Binder substitutions against the phage PhiH1 repressor

The target was the phage PhiH1 repressor protein, from Halobacteria.

Target sequence: MVPADPSILEFLHSARDPYGDPAILSPSTVSKNVPFGADHVGTRLREDLQDNGLVEQTERGYYRLTPMGDRLMSGEIRPDELSDG

Starting minibinder sequence: SDEEYNKVVKAGKEKYGDDFDKILEKIGVPEKQKKRVAFVLKIILSKGEDDLAILEAVLKEAAQ

Here is the predicted structure of the unmutated complex.
Amino acid sequence: MVPADPSILEFLHSARDPYGDPAILSPSTVSKNVPFGADHVGTRLREDLQDNGLVEQTERGYYRLTPMGDRLMSGEIRPDELSDG
Amino acid sequence: SDEEYNKVVKAGKEKYGDDFDKILEKIGVPEKQKKRVAFVLKIILSKGEDDLAILEAVLKEAAQ
């Protein structure tokens, strides 16, 4: 676990599709929104974050939180609540 | 490694107290999943999760 990991996860959690599910994002898009470069973000997504089940690759170059990753970052979610992200 | 896992578990107990020990005892983390559980627990400690129900659910899933 490195400093980029919590930041990447926090941003992925904040990004939702119209159904309230985690958005599918590229490392380039994520790197625009966290203080880490696209190559570093891509390495973290592909390796430890995916290998430990917190993100999943939906197609080449695109990632989203898994249900476990979403649950980990949800902290204060109540039944019917809105995301702060 | 067991050394890294034990260090992170110790940090978890210091933050969450005896309830944390009960959670890990209930889950029964398999040896082969200790690396993933340690990684997930580091994230939990970094973000400062206060909800033990979420902590337990995520650690249980990580231990599978």

Every structure and outcome here reflects how a prediction model saw the interface, and none was measured.

In round 1, predicted affinity for the target after the binder substitutions p.Ile43Ser/p.Ile44Val/p.Lys47Leu/p.Ile54Met was greatly reduced. On binder helix 3, Ile43 had rested against target Met1, Leu9 and Leu72, whereas serine reached only Met1. Val44 kept target Leu72, while Leu47, Met54 and the unchanged Ser46 added target Pro6, Arg71 and Met1, respectively. Lost hydrophobic contact at position 43 may have outweighed these gains, though no substitution was isolated. The starting design remained the reference, the base for further substitutions.

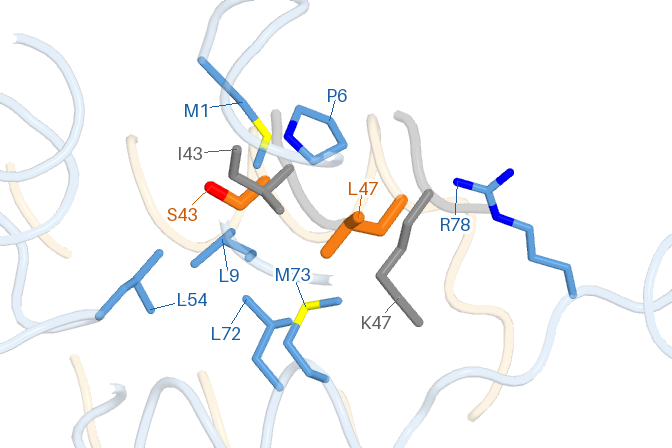
Substitutions p.Ile43Ser/p.Lys47Leu, with old side chains in gray, new ones in orange, and target residues including Met1, Pro6, Leu9 and Leu72 in blue. In every panel, a dashed line is a polar contact in that particular model; a bond that most other predictions lack is treated as absent in the text.

In round 2, the modelled grip of the p.Ile44Arg variant on the target loosened. Like the isoleucine, this helix 3 arginine lay against target Leu72, and it added a hydrogen bond to that residue's backbone. Binder Lys47 also gained one, to the backbone of target Met73, but the pose shifted and binder Val58 lost target Arg71. The new bonds apparently did not repay the cost of placing a long, charged side chain beside a nonpolar patch.

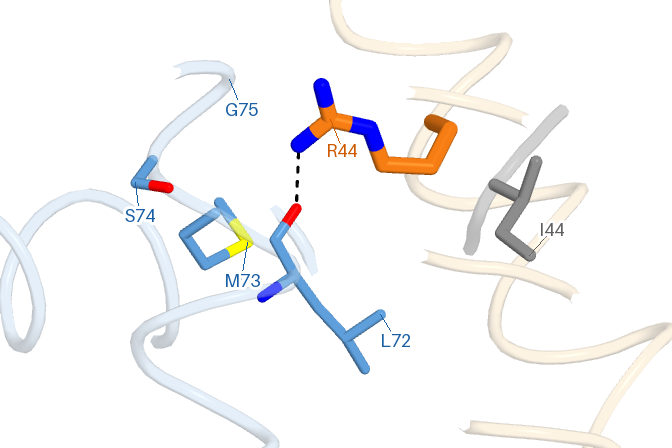
Substitution p.Ile44Arg beside target Leu72, Met73, Ser74 and Gly75.

Following p.Asp51Asn in round 3, the predicted complex was about equally stable. Either side chain in this binder loop only grazed target Gly75, suggesting that the charge mattered little there. The reference kept its aspartate.

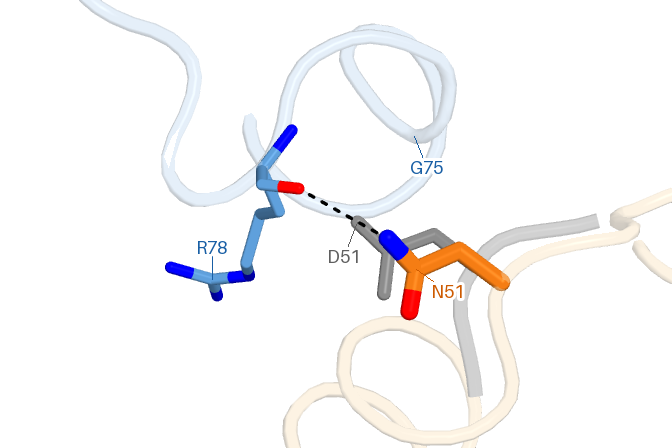
Substitution p.Asp51Asn near target Gly75 and Arg78.

The p.Lys42Asp variant of round 4 was predicted to keep roughly the affinity of the reference. Both lysine and aspartate met target Met1 from helix 3, so this contact seemed to tolerate a shorter side chain of opposite charge. The substitution was not carried forward.

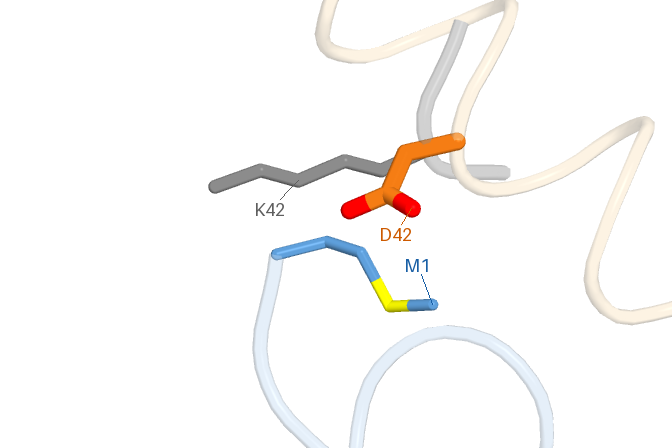
Substitution p.Lys42Asp beside target Met1.

In round 5, computed affinity after p.Val58Trp was sharply reduced. The valine on binder helix 4 had sat against target Arg71 and Leu72, but the variant could not be placed on the target with confidence. The bulky indole ring probably did not fit a space that suited valine.

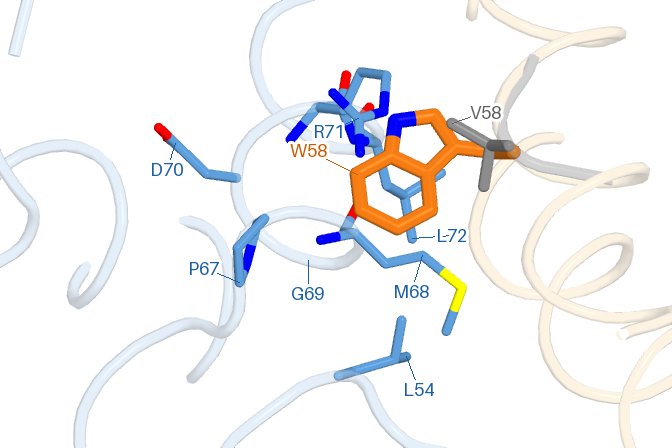
Substitution p.Val58Trp laid onto the reference pose, with target Leu54, Met68, Arg71 and Leu72.

In round 6, the predicted grip of the p.Glu61Phe variant loosened greatly. The helix 4 glutamate had leaned on target Met68 and formed a salt bridge with target Arg71. Phenylalanine retained only the Met68 contact. Leaving the arginine without its acidic partner was a likely cost, and the rigid ring may have added another.

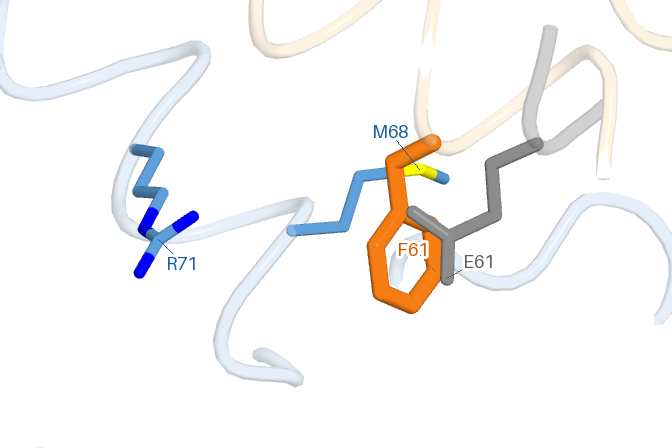
Substitution p.Glu61Phe with target Met68 and Arg71.

Following p.Arg36Gln in round 7, the modelled complex was more stable. Both residues contacted target Asn52 from helix 3, and farther along that helix Ile43 gained target Pro6. A shorter, neutral amide may have suited the asparagine better than a charged arginine, although the contacts did not establish the cause. This variant became the reference.

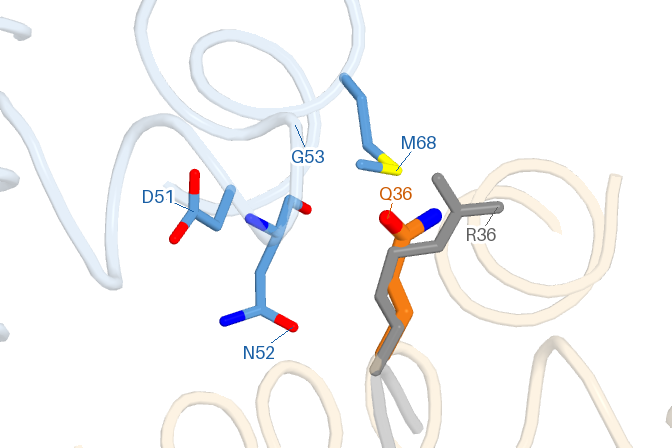
Substitution p.Arg36Gln near target Asp51, Asn52, Gly53 and Met68.

The p.Ala53Asp variant of round 8 was predicted to lose much of its affinity. Neither residue at this helix 4 position made lasting contact with the target, and the one gain, binder Ile54 against target Gly75, did not explain the loss. Aspartate favors helices much less than alanine, so the binder's own fold may have suffered.

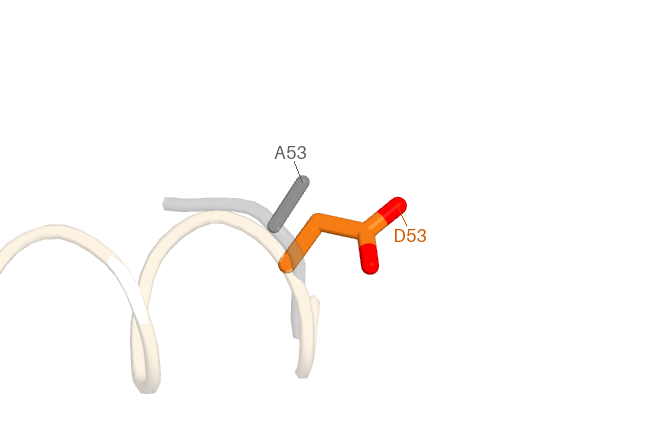
Substitution p.Ala53Asp, with no target residue close enough to draw.

In round 9, expected affinity after p.Lys15Gln/p.Lys42Leu/p.Ile43Arg/p.Ile54Leu was greatly reduced, and no reliable bound arrangement emerged. In the reference, binder Lys15 lay outside the interface, Lys42 met target Met1, and Ile54 only brushed the target. Ile43, however, reached target Met1, Pro6, Leu9 and Leu72. Introducing a charge into that nonpolar cluster was the likeliest cause, but the four effects could not be separated.

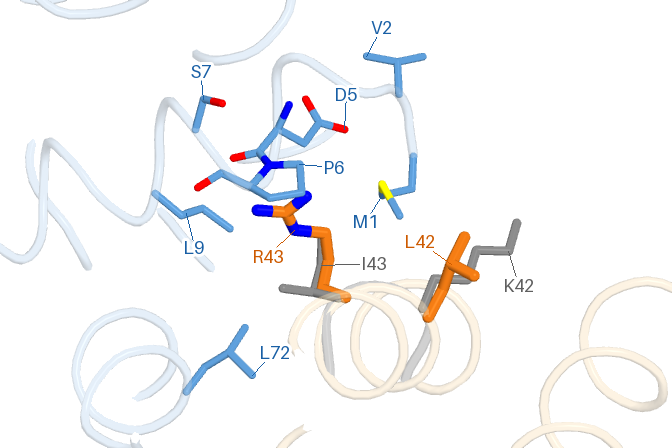
Substitutions p.Lys42Leu/p.Ile43Arg laid onto the reference pose, with target Met1, Pro6, Leu9 and Leu72.

In round 10, the computed grip of the p.Gln33Lys variant loosened markedly. The substitution added a positive charge to binder helix 3, but neither side chain engaged the target consistently, so the contacts left the result unexplained.

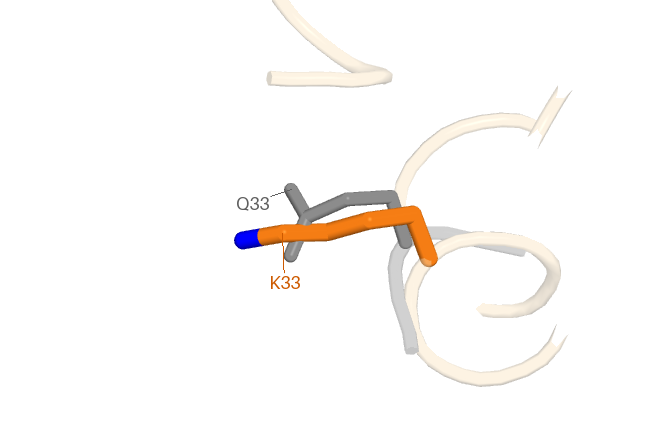
Substitution p.Gln33Lys, with no target residue within drawing distance.

Following p.Glu61Ala in round 11, the predicted complex was less stable. Alanine still touched target Met68, but the salt bridge to target Arg71 disappeared, and binder Ile43 lost target Pro6. Both a small and a large replacement had now removed that bridge and fared worse, which suggested that the charge pair mattered.

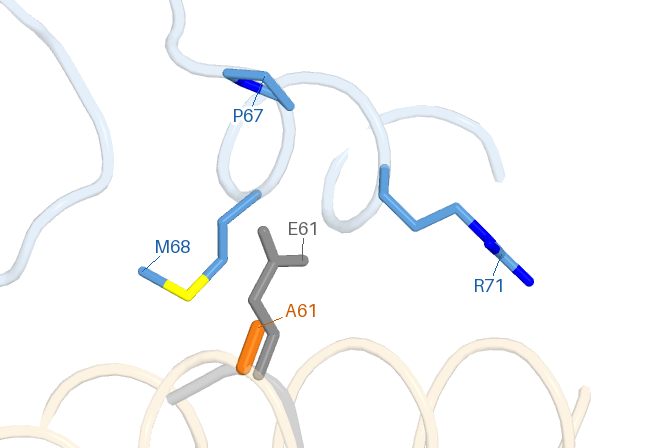
Substitution p.Glu61Ala with target Pro67, Met68 and Arg71.

The p.Val40Leu variant of round 12 was predicted to lose a great deal of affinity. The helix 3 valine had skimmed target Asn52, Leu54 and Leu72, whereas leucine settled against target Leu54 and Met68. Binder Gln36 gained a hydrogen bond to the backbone of target Asn52 and Ile54 gained target Gly75, while Ile43 lost target Pro6. These changes did not readily explain so large a loss, though the extra bulk may have disturbed the seating of the helix.

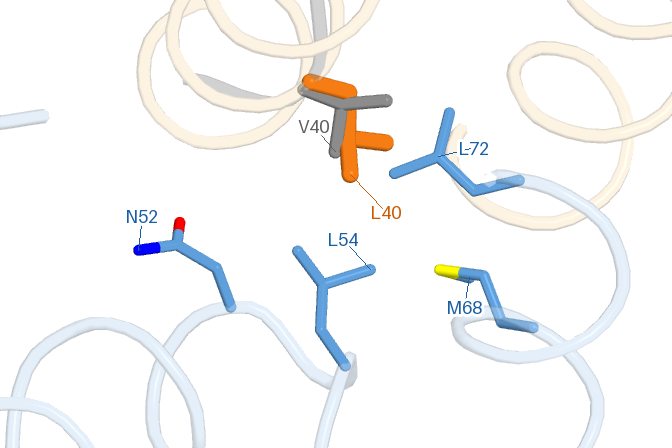
Substitution p.Val40Leu, with the old binder laid onto the new pose beside target Asn52, Leu54, Met68 and Leu72.

In round 13, predicted affinity after p.Glu49Ile/p.Ile54Lys/p.Ala57Glu/p.Glu61Met was improved. On binder helix 4, Ala57 had scarcely reached target Arg71, but Glu57 lay along it and formed a salt bridge. One turn away, Met61 gave up the old bridge and spread across target Pro67, Met68 and Arg71. Loop position 49 and helix position 54 remained peripheral, and binder Ile43 lost target Pro6. Moving the acid to position 57 plausibly freed position 61 for flexible, nonpolar contact, although no substitution could be credited alone. All four joined Gln36 in the new reference.

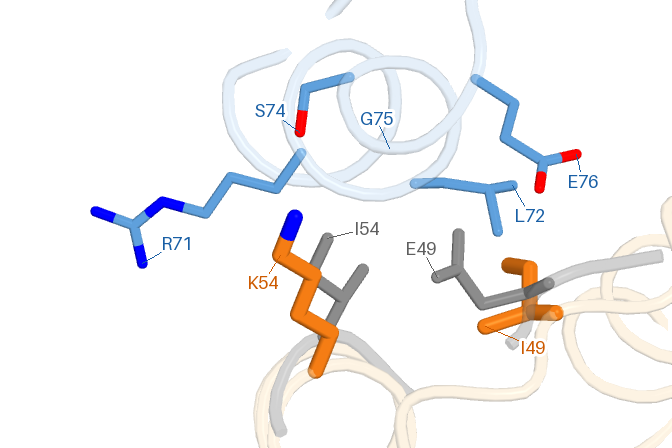
Substitutions p.Glu49Ile/p.Ile54Lys near target Arg71, Leu72, Gly75 and Glu76.

In round 14, the modelled grip of the p.Ile43Phe/p.Glu57Tyr/p.Val58Ile/p.Ala62Ser variant loosened greatly. Binder Phe43 added target Pro6, Ile58 kept the valine's partners, and Ser62 met target Met68 more fully. Tyr57 stayed against target Arg71 but could not form the salt bridge, while binder Ile44 and Met61 lost target Leu72 and Arg71, respectively. The missing charge pair, crowding by larger side chains, or both may have been responsible.

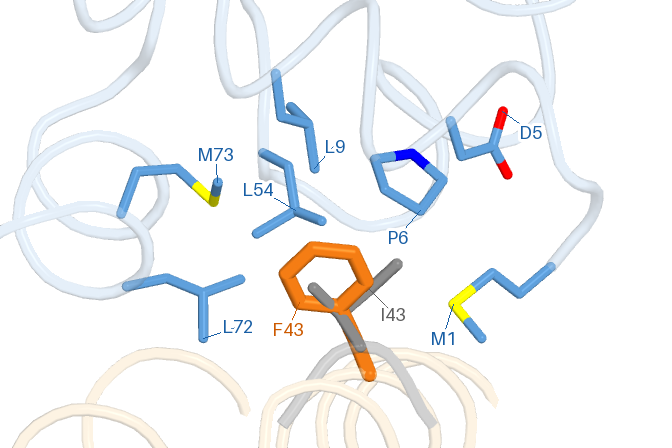
Substitution p.Ile43Phe among target Met1, Pro6, Leu9, Leu54 and Leu72.

Following p.Lys35Tyr/p.Ile44Arg/p.Glu57Lys/p.Ala62Val in round 15, the complex was predicted to be far less stable, and the binder's placement became uncertain. Binder Lys35 and Ala62 had made only glancing contacts with target Asn52 and Met68, respectively. Arg44 had already been unfavorable alone, and Lys57 replaced the acidic partner of target Arg71 with a like charge. Those two were the more plausible causes, though their shares were unknown.

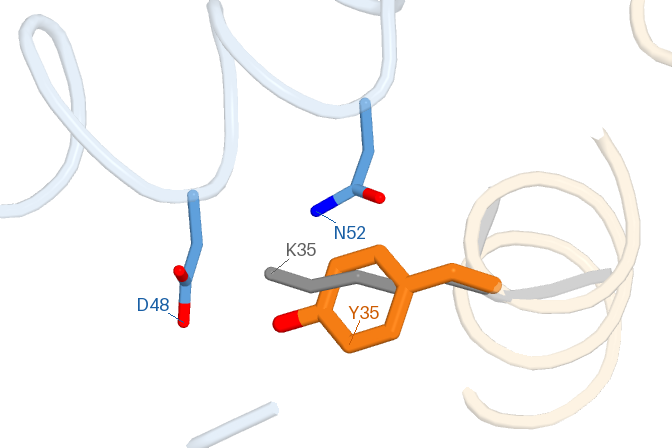
Substitution p.Lys35Tyr laid onto the reference pose, near target Asp48 and Asn52.

The p.Phe39Arg variant of round 16 was expected to lose much of its affinity. From helix 3, the phenylalanine had nestled among target Met1, Asp48, Leu49, Asn52 and Leu54. With arginine, no dependable pose was found. Despite the nearby aspartate, this site appeared to favor a hydrophobic ring over a positive charge.

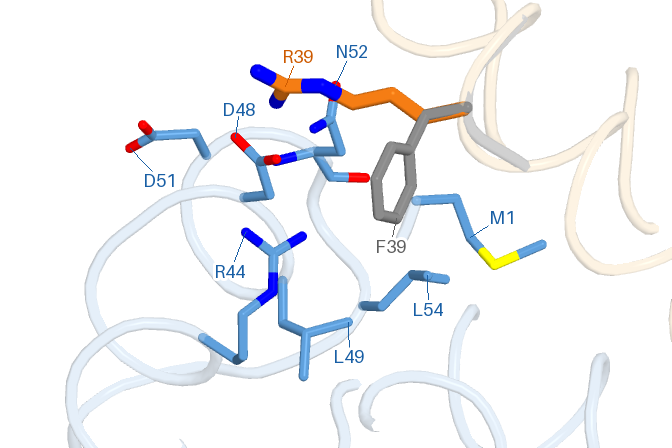
Substitution p.Phe39Arg laid onto the reference pose, among target Met1, Asp48, Leu49, Asn52 and Leu54.

The best design overall was the reference from round 13, carrying p.Arg36Gln/p.Glu49Ile/p.Ile54Lys/p.Ala57Glu/p.Glu61Met. Its interface was modelled with confidence, and its predicted binding was far better than that of the starting design.

Final sequence: SDEEYNKVVKAGKEKYGDDFDKILEKIGVPEKQKKQVAFVLKIILSKGIDDLAKLEEVLKMAAQ

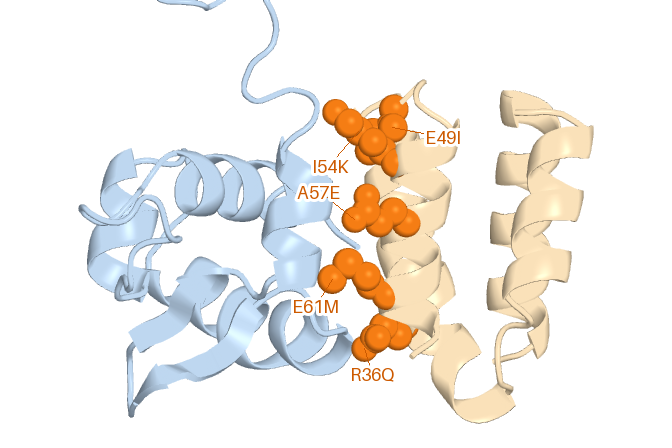
The whole final complex, with the target in pale blue, the binder in pale orange, and side chains that differ from the start as orange spheres.

The predictions favored a binder with a closely fitted hydrophobic face on helices 3 and 4. That meant an aromatic Phe39 against target Met1, Leu49 and Leu54, a branched Ile43 against target Met1, Leu9 and Leu72, and aliphatic Ile44 and Val58 around that same Leu72. A compact Val40 sufficed to reach target Leu54 and Met68 in the final design. Around this face, they favored a neutral Gln36 beside target Asn52 and an acidic partner for target Arg71, supplied in the best design by Glu57, with Met61 covering target Pro67 and Met68. Binder positions 42 and 51 tolerated the charge changes tried there singly.

The predictions disfavored arginine on the hydrophobic face, added bulk at binder positions 40 and 58, and every variant that left target Arg71 without an acid. They also went against Asp53 and Lys33 in the binder, although neither made steady contact with the target. Extra contacts and hydrogen bonds were not enough in themselves, and the better designs were those that preserved both the nonpolar fit and the salt bridge.